User: The target is a muconolactone isomerase domain-containing protein from Bacteroidota.

Target sequence: MKRVQVNIINYLNKITNLQELMPKEFAVVGQWKEQGILEHLYVKDDNTGAFLVFKDTDEARVKELISTLPMFKYFDNVVYSSTEMQF

Starting binder: MSVKEEMEEMLEELRKLIEEVKRRGLLSGEMIEFLEQMVEMMMEFAEEGPEEELKPLMIFLEEMIENFRRMLASS

Backbone model:
């Protein structure tokens, strides 16, 4: 089964309006989960970003979705990988 | 019960789960600090934020609560 993996590099201490943006960001993540296209979210242990796993979609669509995140302009980098789930 | 009151109850449940995860040493100190900060930000958002954003945020919170419940049940 196809998955799109997303590695977000993001440093929260550089975001001056984090109080406003973080709840709005997670509301968008919640919408994706409810829609069934977001399978997993991993927050990195050192708070330098997240990994997301999307299903039932393609890389072009995932790039569009990620670009709508309130914090997108603060991301240092985003790496997309199209993968095939083995187990 | 209102959407706001429901979200506040979920945040209190999440806070209790984070305290137990912290007590058992299941996550790094940095992750615990992030989670505690996140709960405080969401409490403020529940009080002052637009109601139409609360429901998607509550979906996110449900997933977090279930994750921590699973973590505690398996540890």
């Amino acid at each position: 089964m196809k998955r799109v993996q997303v590695n977000i590099i993001n440093y929260l201490n550089k975001i001056t309006n984090l109080q406003e943006l973080m709840p709005k960001e997670f509301a968008v993540v919640g919408q994706w989960k409810e829609q069934g296209i977001l399978e997993h979210l991993y927050v990195k242990d050192d708070n330098t970003g997240a990994f997301l796993v999307f299903k039932d979609t393609d890389e072009a669509r995932v790039k569009e979705l990620i670009s709508t995140l309130p914090m997108f302009k603060y991301f240092d980098n985003v790496v997309y990988s199209s993968t095939e789930m083995q187990f | 019960m209102s959407v706001k009151e429901e979200m506040e109850e979920m945040l209190e449940e999440l806070r209790k789960l984070i305290e137990e995860v912290k007590r058992r040493g299941l996550l790094s100190g940095e992750m615990i600090e992030f989670l505690e900060q996140m709960v405080e930000m969401m409490m403020e958002f529940a009080e002052e934020g637009p109601e139409e954003e609360l429901k998607p945020l509550m979906i996110f919170l449900e997933e977090m609560i279930e994750n921590f419940r699973r973590m505690l049940a398996s540890s």

Expert: All structures and binding outcomes here are computed predictions, not measurements.

User: The first round mutates the binder with Glu30→Ser + Met38→Leu + Phe60→Ser. Glu30 makes a backbone hydrogen bond with target Asn47, Met38 touches target Met22 and Phe26, and Phe60 covers target Phe26, Val29 and Leu41. Is the predicted effect enhancing, neutral or detrimental?

Expert: Strongly detrimental, with no reliable pose. Losing Phe60's ring may expose a hydrophobic patch, though the mutations aren't separated. The start remains the working design.

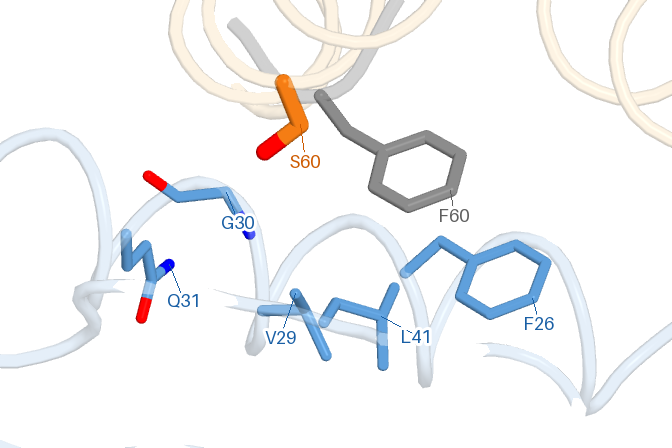
Phe60→Ser overlaid on the earlier pose near target Phe26, Val29 and Leu41, with the old side chain gray, the new orange and target residues blue. The close-ups each come from a single predicted structure, whose polar contacts are dashed; the text goes by what most predictions agree on, which may be fewer bonds.

User: Binder Ser28, in a loop, grazes target Asp45. Does predicted binding get better or worse with Ser28→Ala + Phe60→His?

Expert: Much worse, most likely, and the binder's placement is uncertain. Histidine keeps a ring but is probably too polar for Phe60's patch.

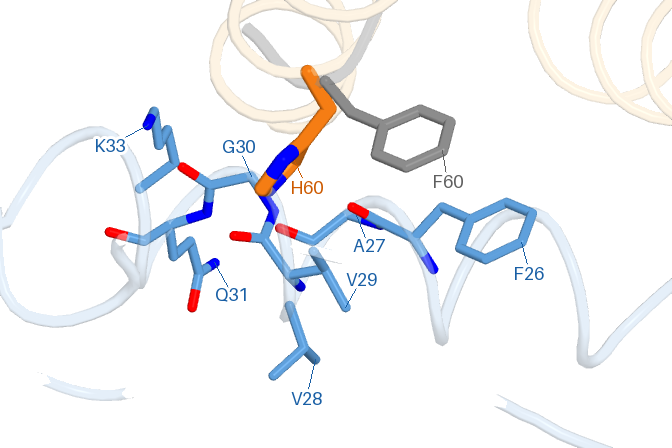
Phe60→His overlaid on the earlier pose near target Phe26 and Val29.

User: Does Met41→Val + Phe45→Trp + Leu57→Tyr weaken or strengthen the modelled grip? Met41 touches target Leu18, Gln19 and Met22; Phe45, target Pro23 and Lys24; Leu57, target Phe26 and Ala27.

Expert: It weakens the modelled grip greatly, leaving no dependable pose. Bigger rings may crowd the target helix, while valine may fall short.

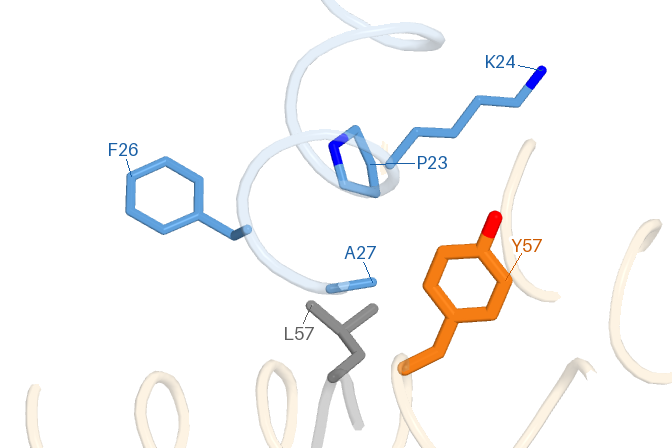
Leu57→Tyr beside target Pro23, Phe26 and Ala27.

User: Characterise Phe45→Tyr + Glu63→Leu. Glu63 rests against target Lys33.

Expert: Very unfavourable: predicted binding suffers. Both positions keep their partners, so contacts don't explain it. Losing a negative charge near target Lys33 might contribute.

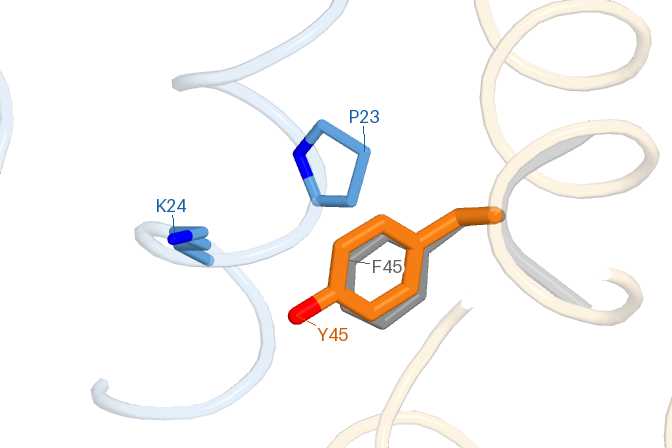
Phe45→Tyr beside target Pro23 and Lys24.

User: Classify Phe34→Leu + Glu44→Ile + Glu63→Gln. Phe34 nestles among target Leu12, Met22, Phe26, Val43 and Asn47, while Glu44 brushes target Gln19.

Expert: Strongly detrimental in the prediction, with no settled pose. Leucine may underfill Phe34's pocket, and the charge at 63 is again removed.

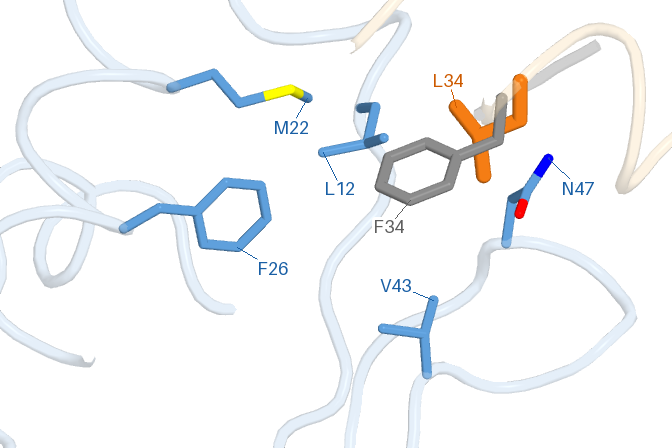
Phe34→Leu overlaid on the earlier pose among target Leu12, Met22, Phe26 and Val43.

User: Is predicted binding better or worse with Pro56→Gly + Ile59→Val? In the binder's third helix, Pro56 touches target Ala27 and Gln31, and Ile59 touches target Gly30, Lys33 and Glu34.

Expert: Better, most likely, and this becomes the working design. Gly56 only skims the target, Val59 retains target Gly30 and Glu34, and binder Glu53 gains a salt bridge to target Lys24. Smaller residues may let the helices settle together more comfortably.

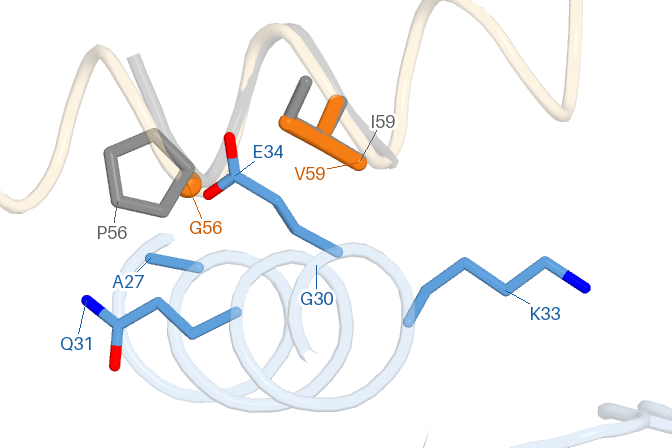
Pro56→Gly + Ile59→Val facing target Ala27, Gly30, Gln31 and Glu34.

User: What does Glu30→Ser + Met42→Ile + Glu52→Lys do to the grip? Glu30 bonds with target Asn47, Met42 contacts target Phe26, and Glu52 grazes target Gln31.

Expert: It strengthens the predicted grip and becomes the working design. Ser30 hydrogen-bonds to the backbone of target Asp45, Ile42 brushes target Pro23, and Lys52 still grazes Gln31. Binder Met41 gains target Pro23 and Glu53 gains target Ala27, though the salt bridge and Phe60's contact with target Leu41 disappear. A short, neutral serine may suit that acidic loop, but no mutation earns credit alone.

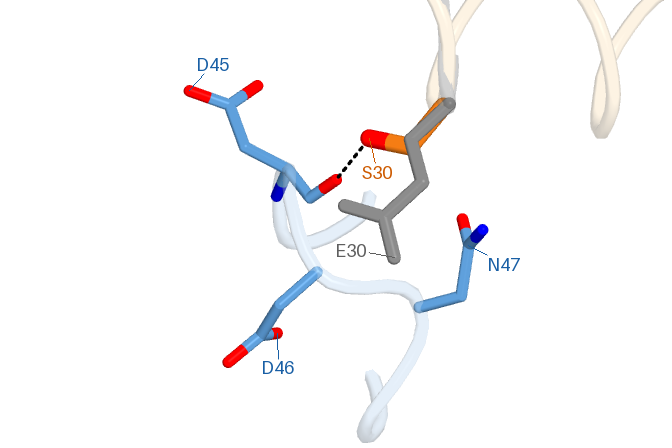
Glu30→Ser beside target Asp45, Asp46 and Asn47.

User: Characterise Ser28→His + Phe34→Glu + Phe60→Trp. Ser28 now has no steady contact, Phe34 fills its pocket, and Phe60 touches target Phe26 and Val29.

Expert: Very unfavourable for predicted binding. His28 reaches target Asp45, but Glu34 merely brushes target Asn47 and Trp60 keeps only target Phe26. Ser30's hydrogen bond goes too. A charge probably suits the hydrophobic pocket poorly.

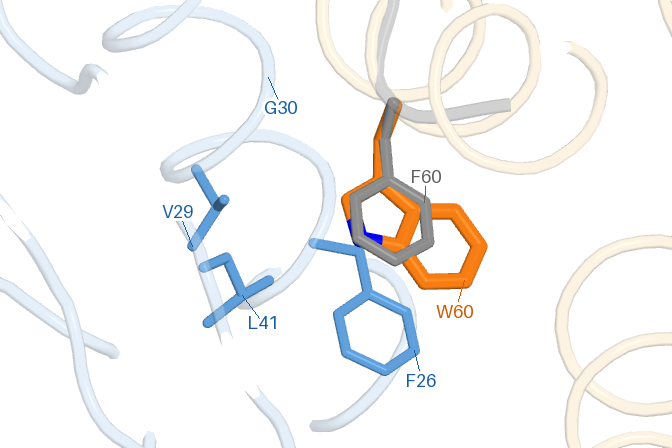
Phe60→Trp near target Phe26, Val29 and Leu41.

User: Classify Met31→Ser + Met41→Leu. Met31 lies against target Val43, and Met41 spans target Leu18, Gln19, Met22 and Pro23.

Expert: Detrimental, by prediction. Ser31 only grazes target Asp45, and Leu41 keeps just target Gln19 and Met22. Reduced hydrophobic coverage is a plausible cause.

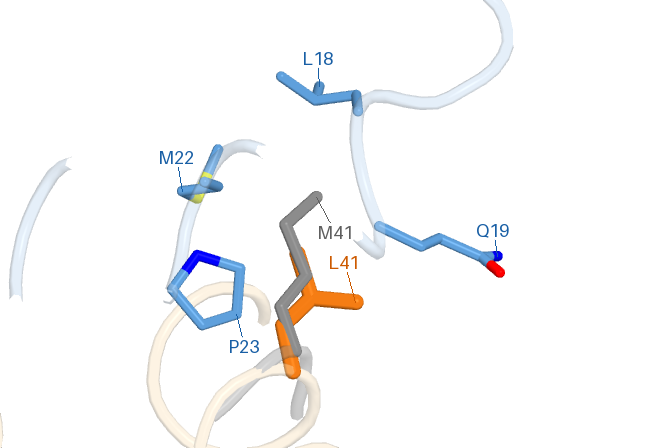
Met41→Leu beside target Leu18, Gln19, Met22 and Pro23.

User: Is predicted binding better or worse with Ser30→Asn + Glu53→Asp? Ser30 bonds to target Asp45, and Glu53 lies along target Lys24 and Ala27.

Expert: Much worse, most likely. Asn30 loses the hydrogen bond, Asp53 hardly reaches its partners, and Met41 loses target Pro23. Similar polarity apparently cannot replace the right geometry.

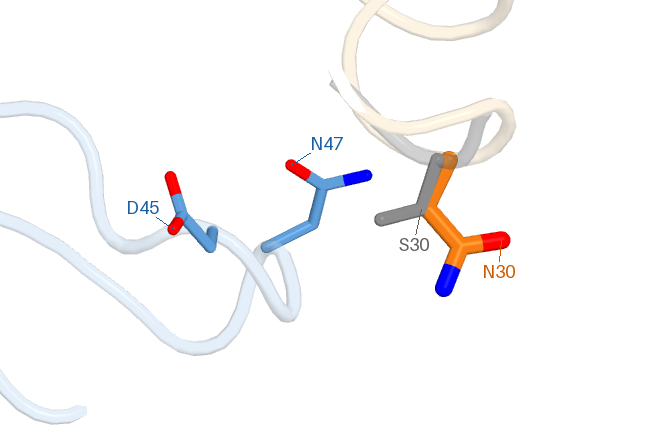
Ser30→Asn beside target Asp45 and Asn47.

User: Does Met10→Leu + Val21→Ile + Glu48→Lys weaken or strengthen the grip? None of these binder residues steadily touches the target.

Expert: Neither: the predicted grip is essentially unchanged, probably because the replacements also stay off the interface. Binder Phe60 regains target Leu41, while Phe34 loses target Phe26 and Met41 loses target Pro23. The working design stays.

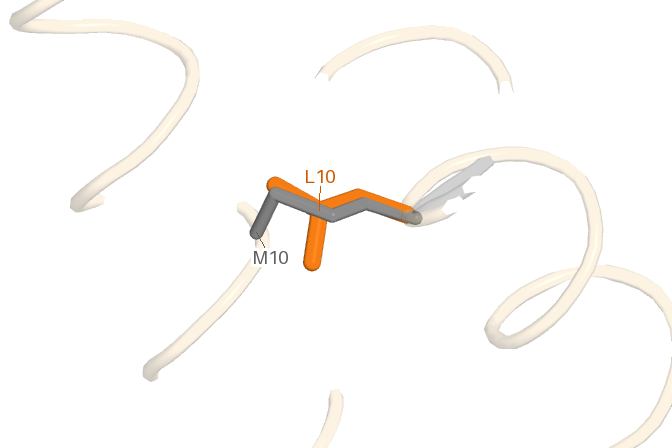
Met10→Leu, with no target residue close enough to draw.

User: Characterise Met41→Leu + Glu53→Leu, which replaces the residues along target Leu18, Gln19, Met22 and Pro23 and along target Lys24 and Ala27.

Expert: Neutral: predicted binding is about the same, so neither is carried forward. Leu41 loses only Pro23, and Leu53 keeps both partners, suggesting that reach matters more than charge at 53. Leucine's tolerance at 41 also points to Met31→Ser as the likelier cost earlier.

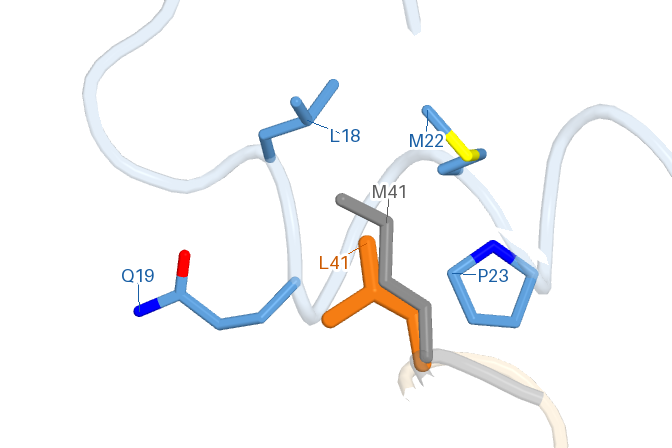
Met41→Leu near target Leu18, Gln19, Met22 and Pro23.

User: Classify Glu53→Tyr + Leu57→Trp + Phe60→Trp. Leu57 now touches target Pro23, Phe26 and Ala27.

Expert: Strongly detrimental in the model. Tyr53 keeps its partners, Trp57 hydrogen-bonds to the backbone of target Pro23, and binder Lys55 gains a salt bridge to target Glu34. However, Trp57 loses target Phe26 and Trp60 loses target Val29. Poorer hydrophobic fit seems to outweigh the new bonds.

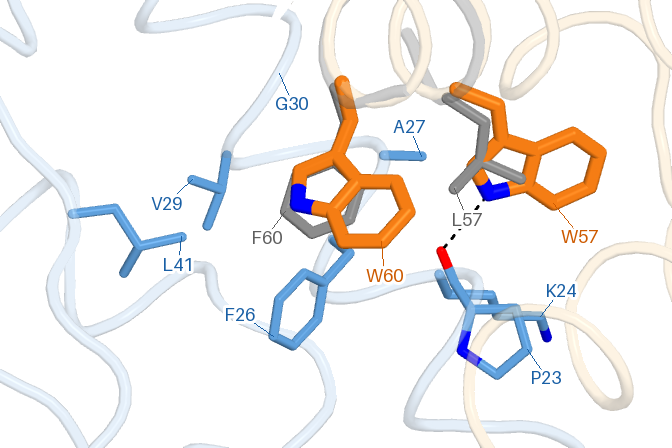
Leu57→Trp + Phe60→Trp around target Pro23, Phe26, Ala27 and Val29.

User: Is predicted binding better or worse with Phe34→Tyr + Met41→Asp? Both original residues touch target Met22.

Expert: Worse, most likely. Tyr34 retains only target Val43, and Asp41 only target Gln19 and Pro23. Added polarity probably disrupts packing around Met22.

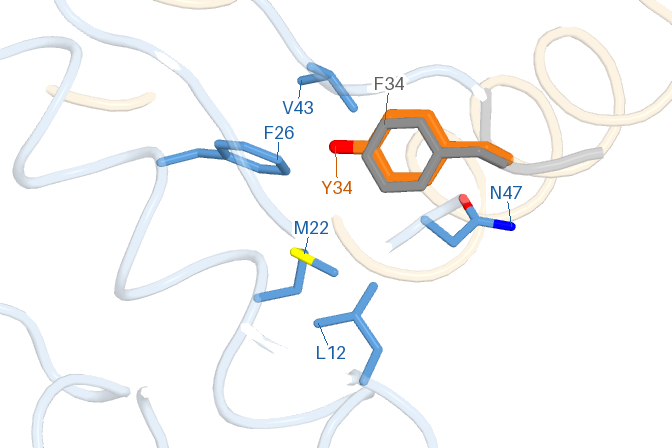
Phe34→Tyr among target Leu12, Met22, Phe26 and Val43.

User: Does Met31→Tyr + Leu57→Phe weaken or strengthen the grip? Met31 covers target Val43, and Leu57 sits beside target Phe26.

Expert: It sharply weakens the predicted grip, and no trustworthy pose emerges. Every aromatic tried at 57 accompanies a large drop, hinting at limited room, though none is tested alone.

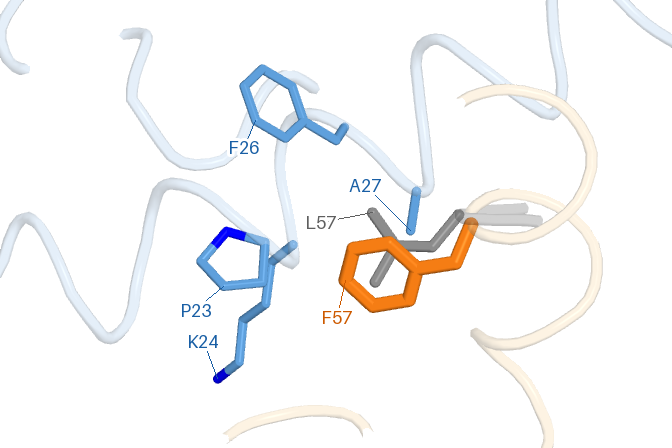
Leu57→Phe beside target Pro23, Phe26 and Ala27.

User: Characterise Phe34→Tyr + Phe45→Lys. Phe34 occupies its pocket, and Phe45 rests on target Pro23 and Lys24.

Expert: Unfavourable: predicted binding suffers. Tyr34 loses target Phe26 and Asn47, and Glu53 loses target Ala27. Lys45 keeps Pro23 but brings a positive charge close to target Lys24, which probably repels it.

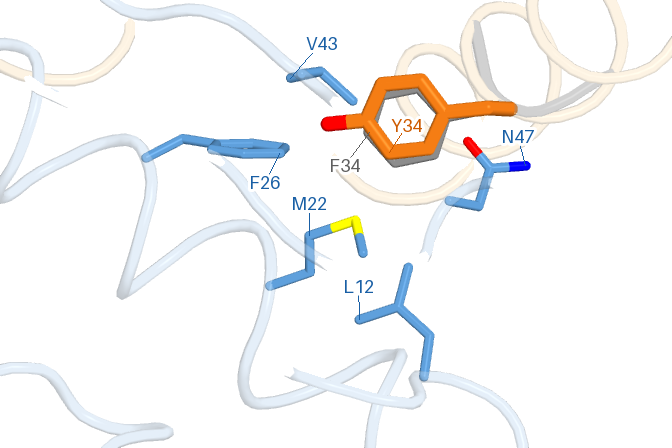
Phe34→Tyr near target Leu12, Met22, Phe26 and Val43.

User: Classify Met31→Ala + Glu53→His + Gly56→Leu. Met31 touches target Val43, Glu53 touches target Lys24 and Ala27, and Gly56 skims target Phe26, Ala27, Gly30 and Gln31.

Expert: Strongly detrimental by prediction, with no clear placement. Leucine may wedge the helices apart where glycine fits, and alanine may leave Val43 uncovered.

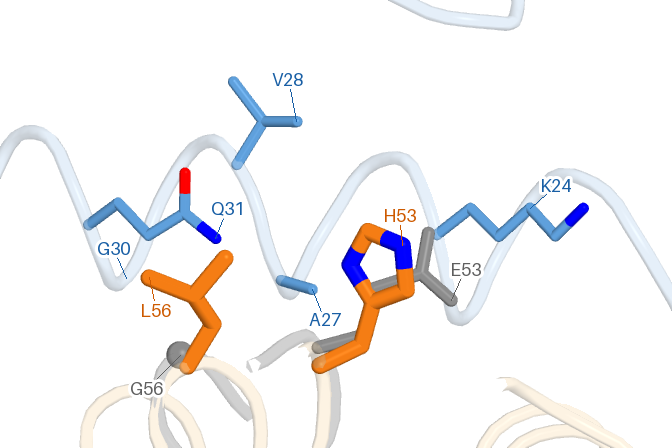
Gly56→Leu + Glu53→His overlaid on the earlier pose near target Lys24, Ala27 and Gly30.

User: Is predicted binding better or worse with Lys52→Tyr + Glu53→Ile + Phe60→Gly? Lys52 grazes target Gln31, Glu53 meets target Lys24 and Ala27, and Phe60 covers target Phe26 and Val29.

Expert: Much worse, most likely. All three replacements make only glancing contact. Target Phe26 loses binder Phe34 and Met38 and instead meets binder Ile42, Leu61 and Met64, suggesting that the interface rearranges around the missing ring.

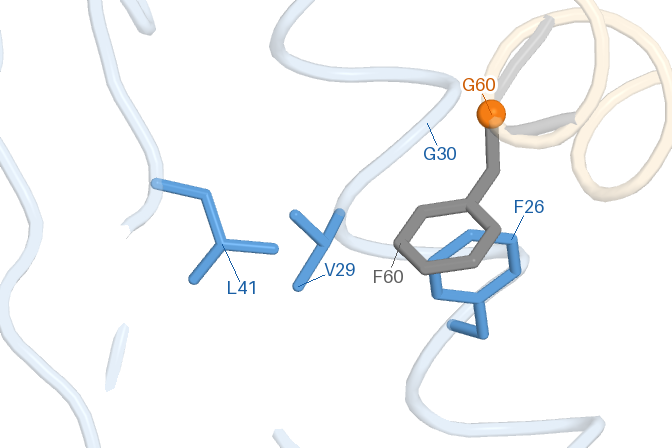
Phe60→Gly facing target Phe26, Val29 and Gly30.

User: Which design is best overall, and what does this target want?

Expert: The working design from round seven, carrying Glu30→Ser + Met42→Ile + Glu52→Lys + Pro56→Gly + Ile59→Val, has a confidently modelled interface and is predicted to bind far better than the start.

Final binder: MSVKEEMEEMLEELRKLIEEVKRRGLLSGSMIEFLEQMVEMIMEFAEEGPEKELKGLMVFLEEMIENFRRMLASS

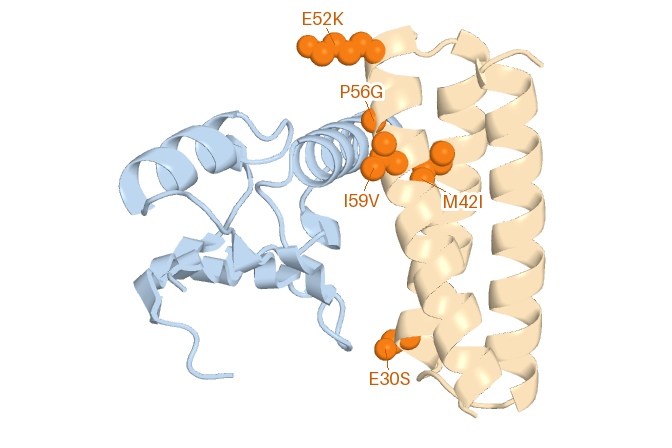
The final complex, with the target pale blue, the binder pale orange and the mutated side chains as orange spheres.

Since mutations come in groups, each position's preference is an inference. The predictions favor hydrophobic packing around target Met22 and Phe26, using phenylalanine at binder positions 34 and 60, Met38, Leu57, and methionine or leucine at 41. Binder Met31 covers target Val43, and Phe45 covers target Pro23 and Lys24.

At the edges, they favor small residues at binder 56 and 59 facing target Gly30, serine at 30 to bond with the backbone of target Asp45, glutamate or leucine at 53, and Glu63 beside target Lys33. They argue against polar or smaller replacements for the central phenylalanines, tryptophan at 60, aromatics at 57, bulk at 56, and a positive charge at 45 next to target Lys24.